How can a small protein grip a site that is part oily, part polar? On this bacterial YCII-related domain-containing protein, a loop presents backbone groups among nonpolar side chains, and the neighboring helices carry both hydrophobic and acidic residues. A binder has to cover the nonpolar surface without stranding polar groups away from water.

The target sequence: MRIICLLLLGTFLATPGFAQGNSVAGQEEPLPLPTEWETYYVMLIRPGPVVEWQNEALQELMNDHIQYQLRLQADGRAIAAGGVAPDSTAAAPLVGFTLLRASSLEEAKLWAEADPAVAAGRFSAEVRTWYVPAGRLSRRD

The starting minibinder, 64 residues long: MERLIRAFEELLERVERVEVDPDAEEEIKFPAKGIVVEVQNEAQRQQAIKALRGMIRYLREKRQ

Predicted complex (target, then binder):
Amino acid sequence: MRIICLLLLGTFLATPGFAQGNSVAGQEEPLPLPTEWETYYVMLIRPGPVVEWQNEALQELMNDHIQYQLRLQADGRAIAAGGVAPDSTAAAPLVGFTLLRASSLEEAKLWAEADPAVAAGRFSAEVRTWYVPAGRLSRRD
Amino acid sequence: MERLIRAFEELLERVERVEVDPDAEEEIKFPAKGIVVEVQNEAQRQQAIKALRGMIRYLREKRQ
């Protein structure tokens, strides 16, 4: 617990004598602190070094990529996957994000590397560990 | 398909041979009919080599 979180006063000055029952209604109560955490893995997708144009054979690669991402979701390995609108000012903008439910970082990296667009270098993938308070994500039962 | 695979093989060969100036600020483009590989530094050259090998492997597997 950060006892000194009140930087202005260091120690909160007690105001004795105001314990009346007519305090302003609607004052927000502090939200409870998390006591348990869940681990997920995020697959961050950026353009790879091969910049394609409109080529039909390379369109098949993109279709395989989409099918792979859909399969991850259909069999419960991904909670969500989607495109990210690129920041036109970034050198290597994020273009996709997939939230993975893997048992380890190593497993998540294997799943990311198995994406045919990643394996073929059309995209690059970075996999990071994401810690979130337990019970905050929607669950499919 | 054979023509596309050959285009990527030629791209790989050119990227493998290029000498990247560490002080250069502009990308080196390697065009081949509807495909461009952009390389600015040695790290990007290594990434491009890996990607081109992966693409060639993918296309060879699709040919079968």

All structures and outcomes here are computed predictions, untested by experiment. Each variant makes replacements in the baseline, the best binder so far.

## Y58L

How does Y58L, in the binder's second helix, rate for predicted binding? Neutral, most likely, so the baseline stays. The tyrosine lies against target L61 and hydrogen-bonds to target D64, whereas leucine only grazes target P116 and A120. New backbone bonds to the target loop may offset the loss.

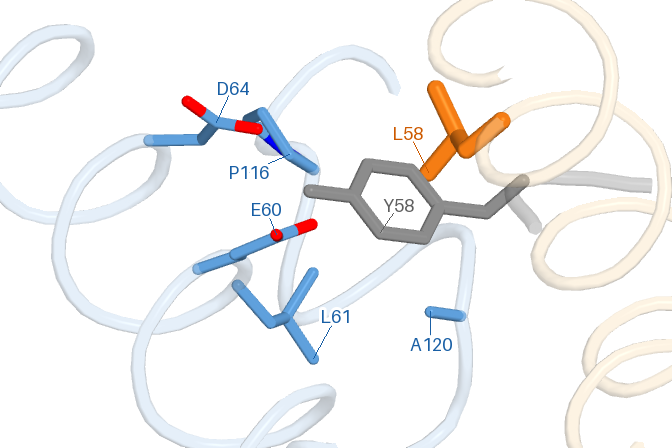
Y58L near target E60, L61, D64, P116 and A120, with the old side chain gray, the new one orange and target residues blue. Only one of the repeated predictions is pictured each time, with dashes for its possible hydrogen bonds; a bond that most other predictions lack is treated as absent in the text.

## E38V+L52A+K62R

How is predicted binding affected by E38V+L52A+K62R? Negatively. In the baseline, binder E38 rests on target V51, binder L52 brushes target V50, and binder K62 forms salt bridges with target E60 and D64. The variant cannot be placed reliably, leaving the cause open.

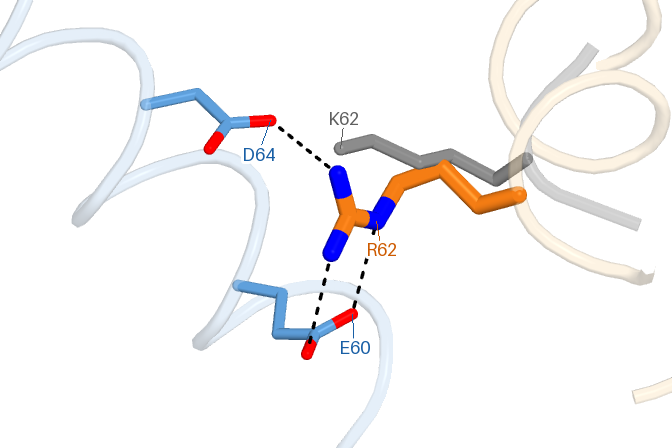
K62R beside target E60 and D64.

## G34I+Q47V+A48L

Would G34I+Q47V+A48L bind better or worse than the baseline? Worse, by prediction, with no dependable binding position. Binder loop residue G34 originally bonds to the backbone of target W53, while binder Q47 and A48 sit by target P49. Extra bulk at 34 or 48 could crowd the target loop.

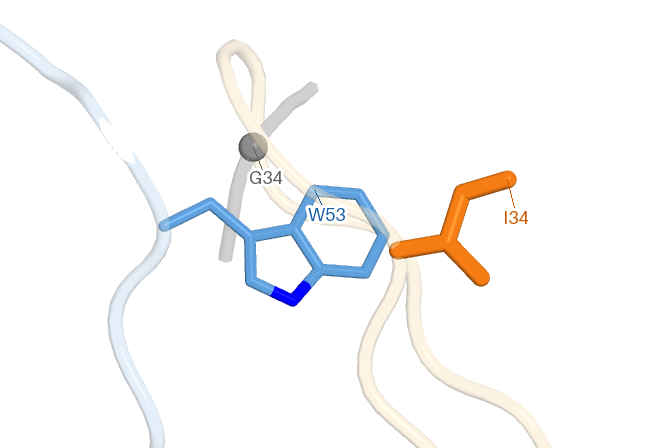
G34I by target W53, with the variant laid onto the baseline pose.

## K33L

How does K33L rate? Most likely neutral for predicted binding, and it is not kept. The lysine, in a binder loop, has no lasting target contact, and leucine only skims target N55, apparently finding little to bury.

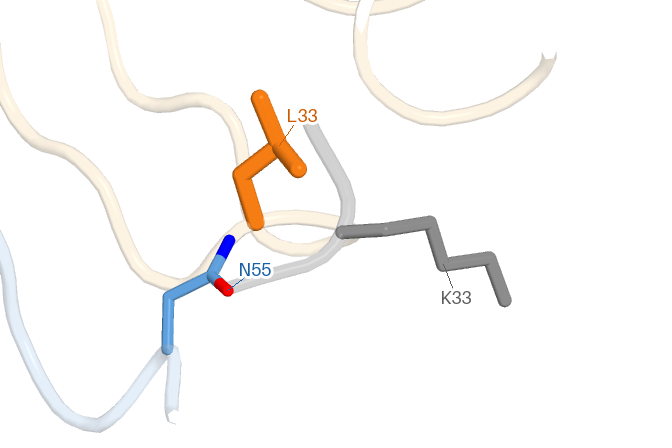
K33L near target N55.

## V36I+A48I+M55E

What does V36I+A48I+M55E do to modelled binding? It weakens it greatly, and no reliable complex emerges. Binder V36 originally bonds to the backbone of target V51, binder A48 meets target P49, and binder M55 nestles against target L58, L61 and A120. Putting a charge in that last, oily patch is a plausible cause, though neither isoleucine can be cleared.

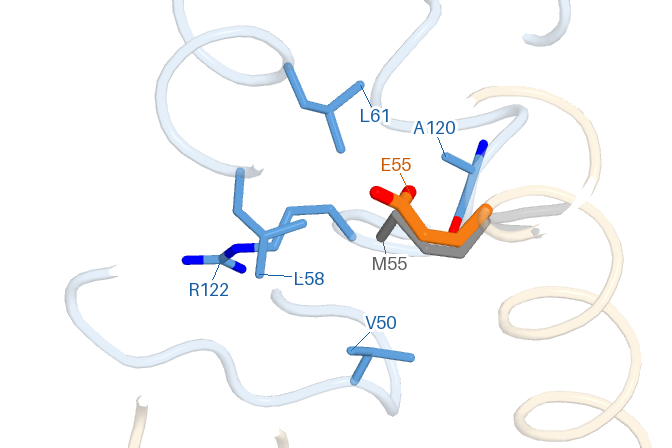
M55E among target V50, L58, L61, A120 and R122, with the variant laid onto the baseline pose.

## L4F

Would L4F bind better or worse? It is predicted to be worse than the baseline. L4, in the binder's first helix, lightly touches target N55 and A57. A rigid ring may not fit there, but the variant's placement is too uncertain to tell.

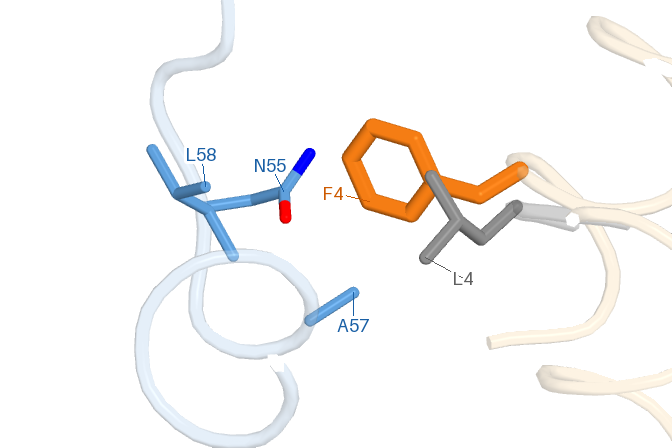
L4F near target N55, A57 and L58.

## V36L+G54Y

How does V36L+G54Y rate for predicted binding? Beneficial, most likely, and it becomes the baseline. On the binder's second strand, L36 keeps the backbone bond to target V51, extends that pairing to E52 and lies against both. On the second helix, Y54 covers target A119 and A120, which glycine hardly reached. The backbone of binder E38 also bonds to target P49. Both replacements plausibly bury more surface, so neither takes sole credit.

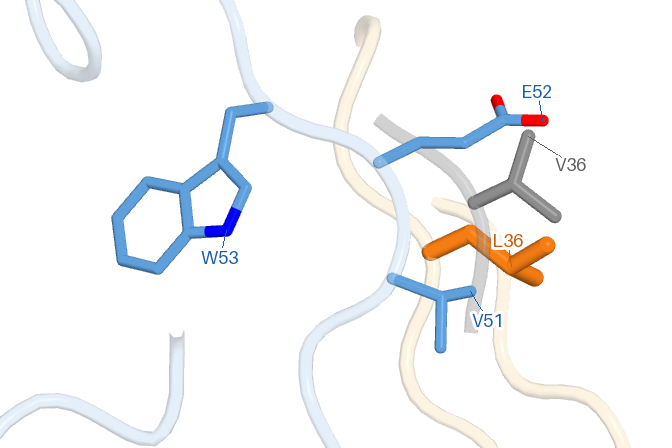
V36L alongside target V51, E52 and W53.

## F8W

How is predicted binding affected by F8W? Very positively, and it is carried forward. On the binder's first helix, phenylalanine leans on target W53. Tryptophan keeps that contact, adds target V50 and hydrogen-bonds to target Q54. Its broader ring, with an NH that phenylalanine lacks, seems suited to this partly polar loop. Binder K33 and I35 also engage target Q54.

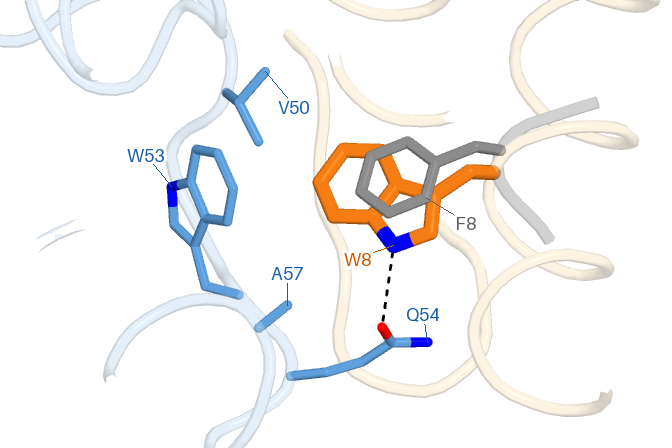
F8W with target V50, W53, Q54 and A57.

## L4T+G34L

Would L4T+G34L bind better or worse than the baseline? Far worse, as computed, with no trustworthy placement. Binder L4 now holds target Q54 through packing and a backbone hydrogen bond, and binder G34 pairs with the backbone of target W53 and Q54. Threonine offers less nonpolar surface, and leucine restricts a loop more than glycine does. Either could be responsible.

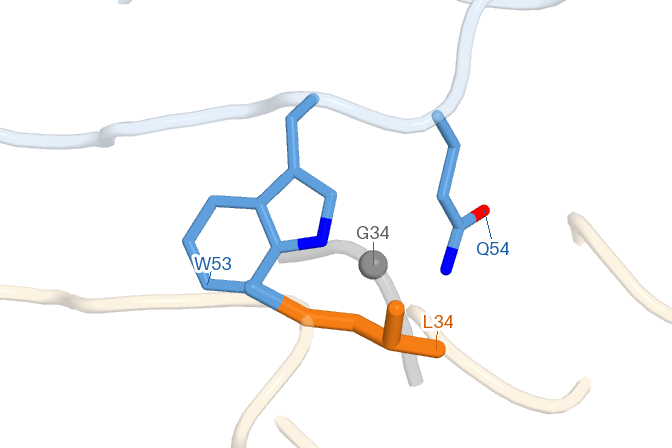
G34L beside target W53 and Q54.

## V37F+K62N

How does V37F+K62N rate? Most likely very harmful to predicted binding, and the complex is left uncertain. Binder strand residue V37 sits against target V50, where phenylalanine may be too large. Neutral asparagine also cannot reproduce the salt bridge from binder K62 to target D64.

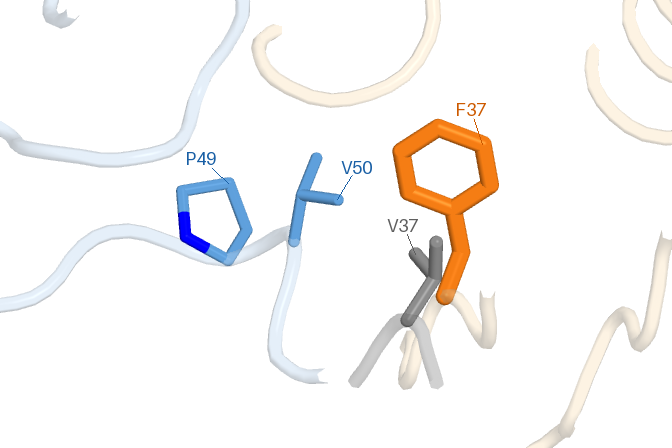
V37F near target P49 and V50.

## A51G

What does A51G do to expected binding? It lowers it sharply. The alanine, in the binder's second helix, presses on target A120, while glycine only skims target A119, A120 and G121. Binder Q47 gains contacts with target G121 and F123, but binder W8 loses its packing against target V50 and W53. Glycine may loosen the helix and disturb the wider fit in this sequence.

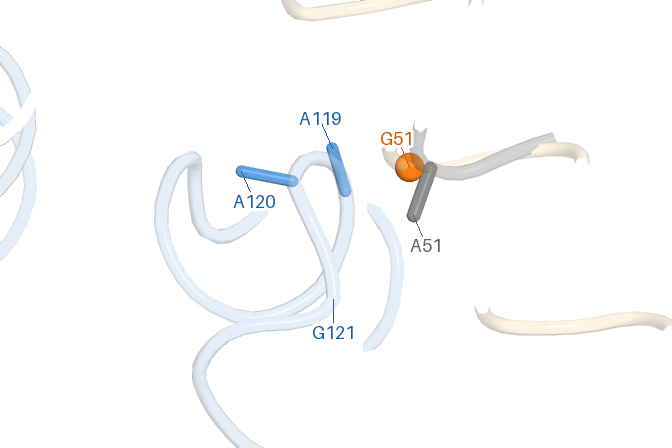
A51G facing target A119, A120 and G121.

## I35H+A51I+K62N

Would I35H+A51I+K62N bind better or worse? The prediction is far worse than the baseline, without a credible arrangement. The variant puts a more polar strand residue by target Q54, enlarges the alanine against target A120 and removes the charge paired with target D64. Any of these could contribute.

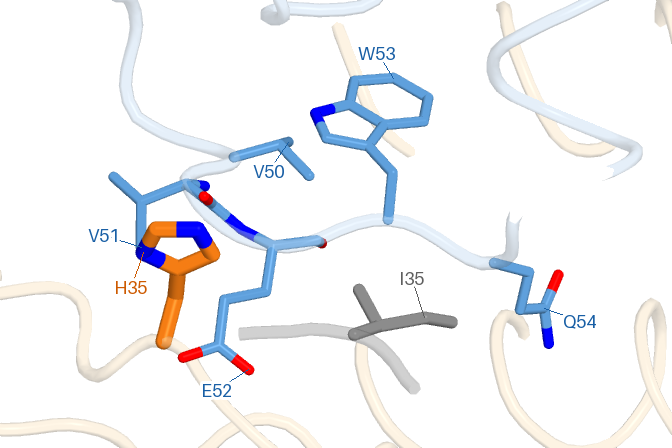
I35H along target V50 through Q54, with the variant laid onto the baseline pose.

## E38K

How does E38K rate for predicted binding? Very harmful, most likely. At this binder strand position, both residues bond to the backbone of target P49 and lie against target V51. Only the backbone hydrogen bond from binder K33 to target Q54 disappears, so the contacts do not explain so large a cost for reversing the charge.

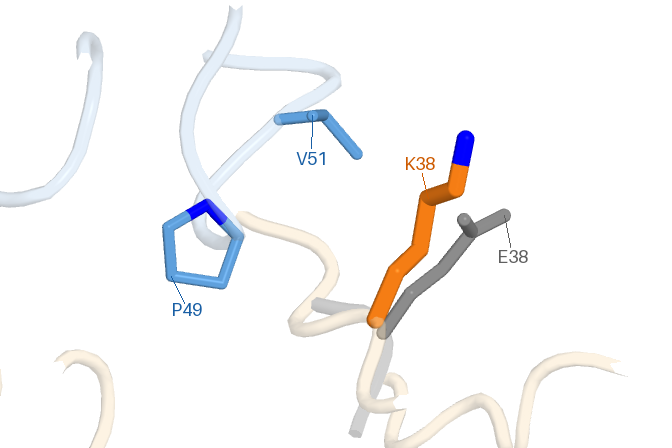
E38K beside target P49 and V51.

## E38I+Q47S

How is predicted binding affected by E38I+Q47S? It isn't, really, and the baseline stays. Binder I38 preserves the contacts with target P49 and V51, while the shorter S47 eases away from that proline. A negative charge at binder position 38 thus appears dispensable, at least in this combination.

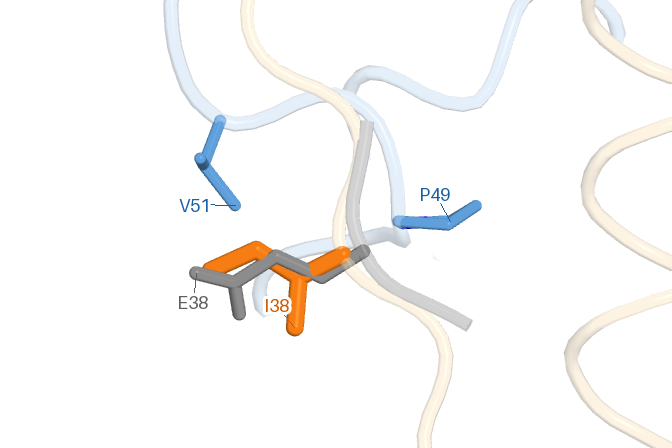
E38I beside target P49 and V51.

## L4D+A7E

Would L4D+A7E bind better or worse than the baseline? Far worse, by prediction. Binder L4 holds target Q54 and binder A7 brushes it, but neither acidic replacement keeps a steady contact. Binder W8 and I35 also lose interactions with that glutamine, suggesting that the added charges unsettle the surrounding cluster.

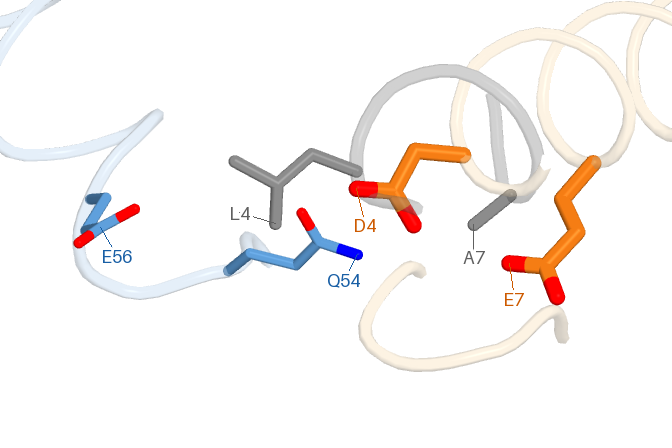
L4D+A7E near target Q54 and E56.

## L36V+Y54G+Y58R

How does L36V+Y54G+Y58R rate for modelled binding? Harmful, most likely. Valine loses the backbone bond to target E52, glycine uncovers target P116, A119 and A120, and arginine gives up the tyrosine's contacts with target E60, L61 and D64. The binder shifts, bringing its E38 near the like-charged target E52. This fits the earlier gain from V36L+G54Y, though Y58R clouds the comparison.

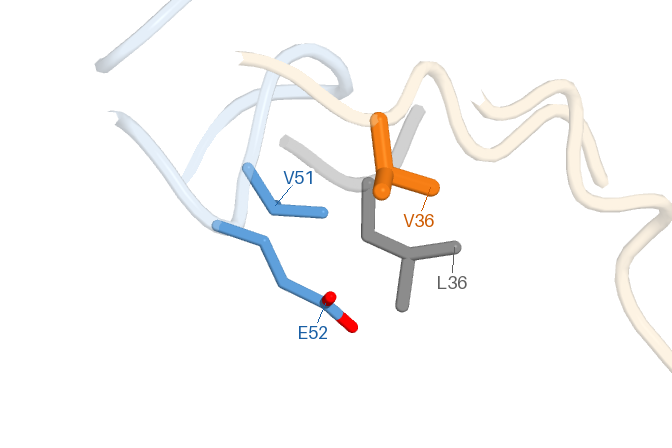
L36V alongside target V51 and E52.

## K33G+K50R+A51G

How is predicted binding affected by K33G+K50R+A51G? Positively, and this becomes the baseline. Binder G33 retains the backbone hydrogen bond to target Q54, binder R50 grazes target A119 as lysine did, and binder G51 trades packing on target A120 for a light touch. Binder Q47 gains contacts with target F123 and S124, and binder A48 with target P49, while binder G34 loses its backbone pairing. Since A51G alone is predicted to be very harmful, one or both companions seem to change its effect, but the contacts do not show how.

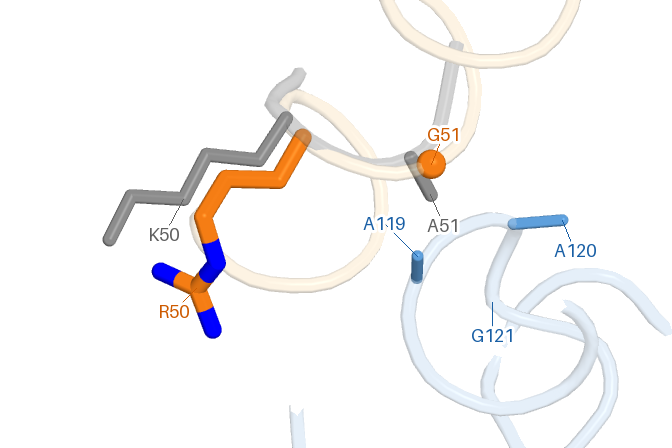
A51G and K50R by target A119, A120 and G121.

## What does this target want from a binder?

The best design overall carries F8W+K33G+V36L+K50R+A51G+G54Y. Its interface is modelled with confidence, and it is predicted to bind far better than the start.

Its sequence: MERLIRAWEELLERVERVEVDPDAEEEIKFPAGGILVEVQNEAQRQQAIRGLRYMIRYLREKRQ

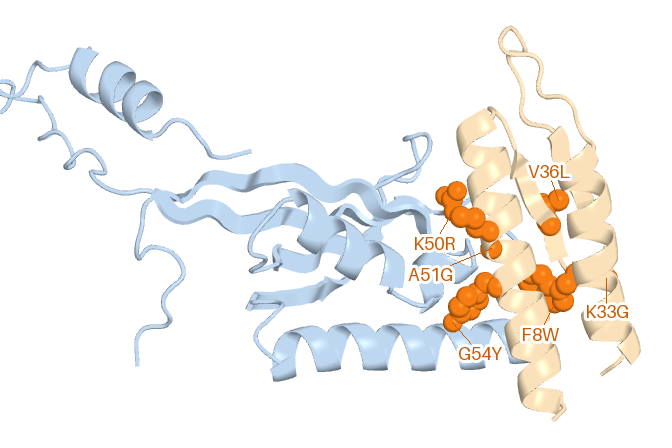
The whole final complex, with the target pale blue, the binder pale orange and side chains that differ from the start as orange spheres.

The predictions favor a binder strand that pairs with the target loop's backbone at P49, V51 and E52, supported by nonpolar I35, L36 and V37 on the binder. The clearest single gain is tryptophan at binder position 8, covering target V50 and W53 and hydrogen-bonding to Q54, which binder L4 also holds.

On the binder's second helix, they favor aromatic Y54 over target A119 and A120, a gain seen only together with binder L36. The best design also retains nonpolar M55 against target W53 and A120, and polar Y58 and positive K62 by target E60, although the starting design tolerates Y58L.

The predictions argue against phenylalanine at binder position 4, lysine at 38 and glycine at 51 on its own. Less certainly, because these come only in combinations, they disfavor acidic residues at 4, 7 and 55, added bulk at 34, 37, 48 and 51, and loss of the positive charge at 62.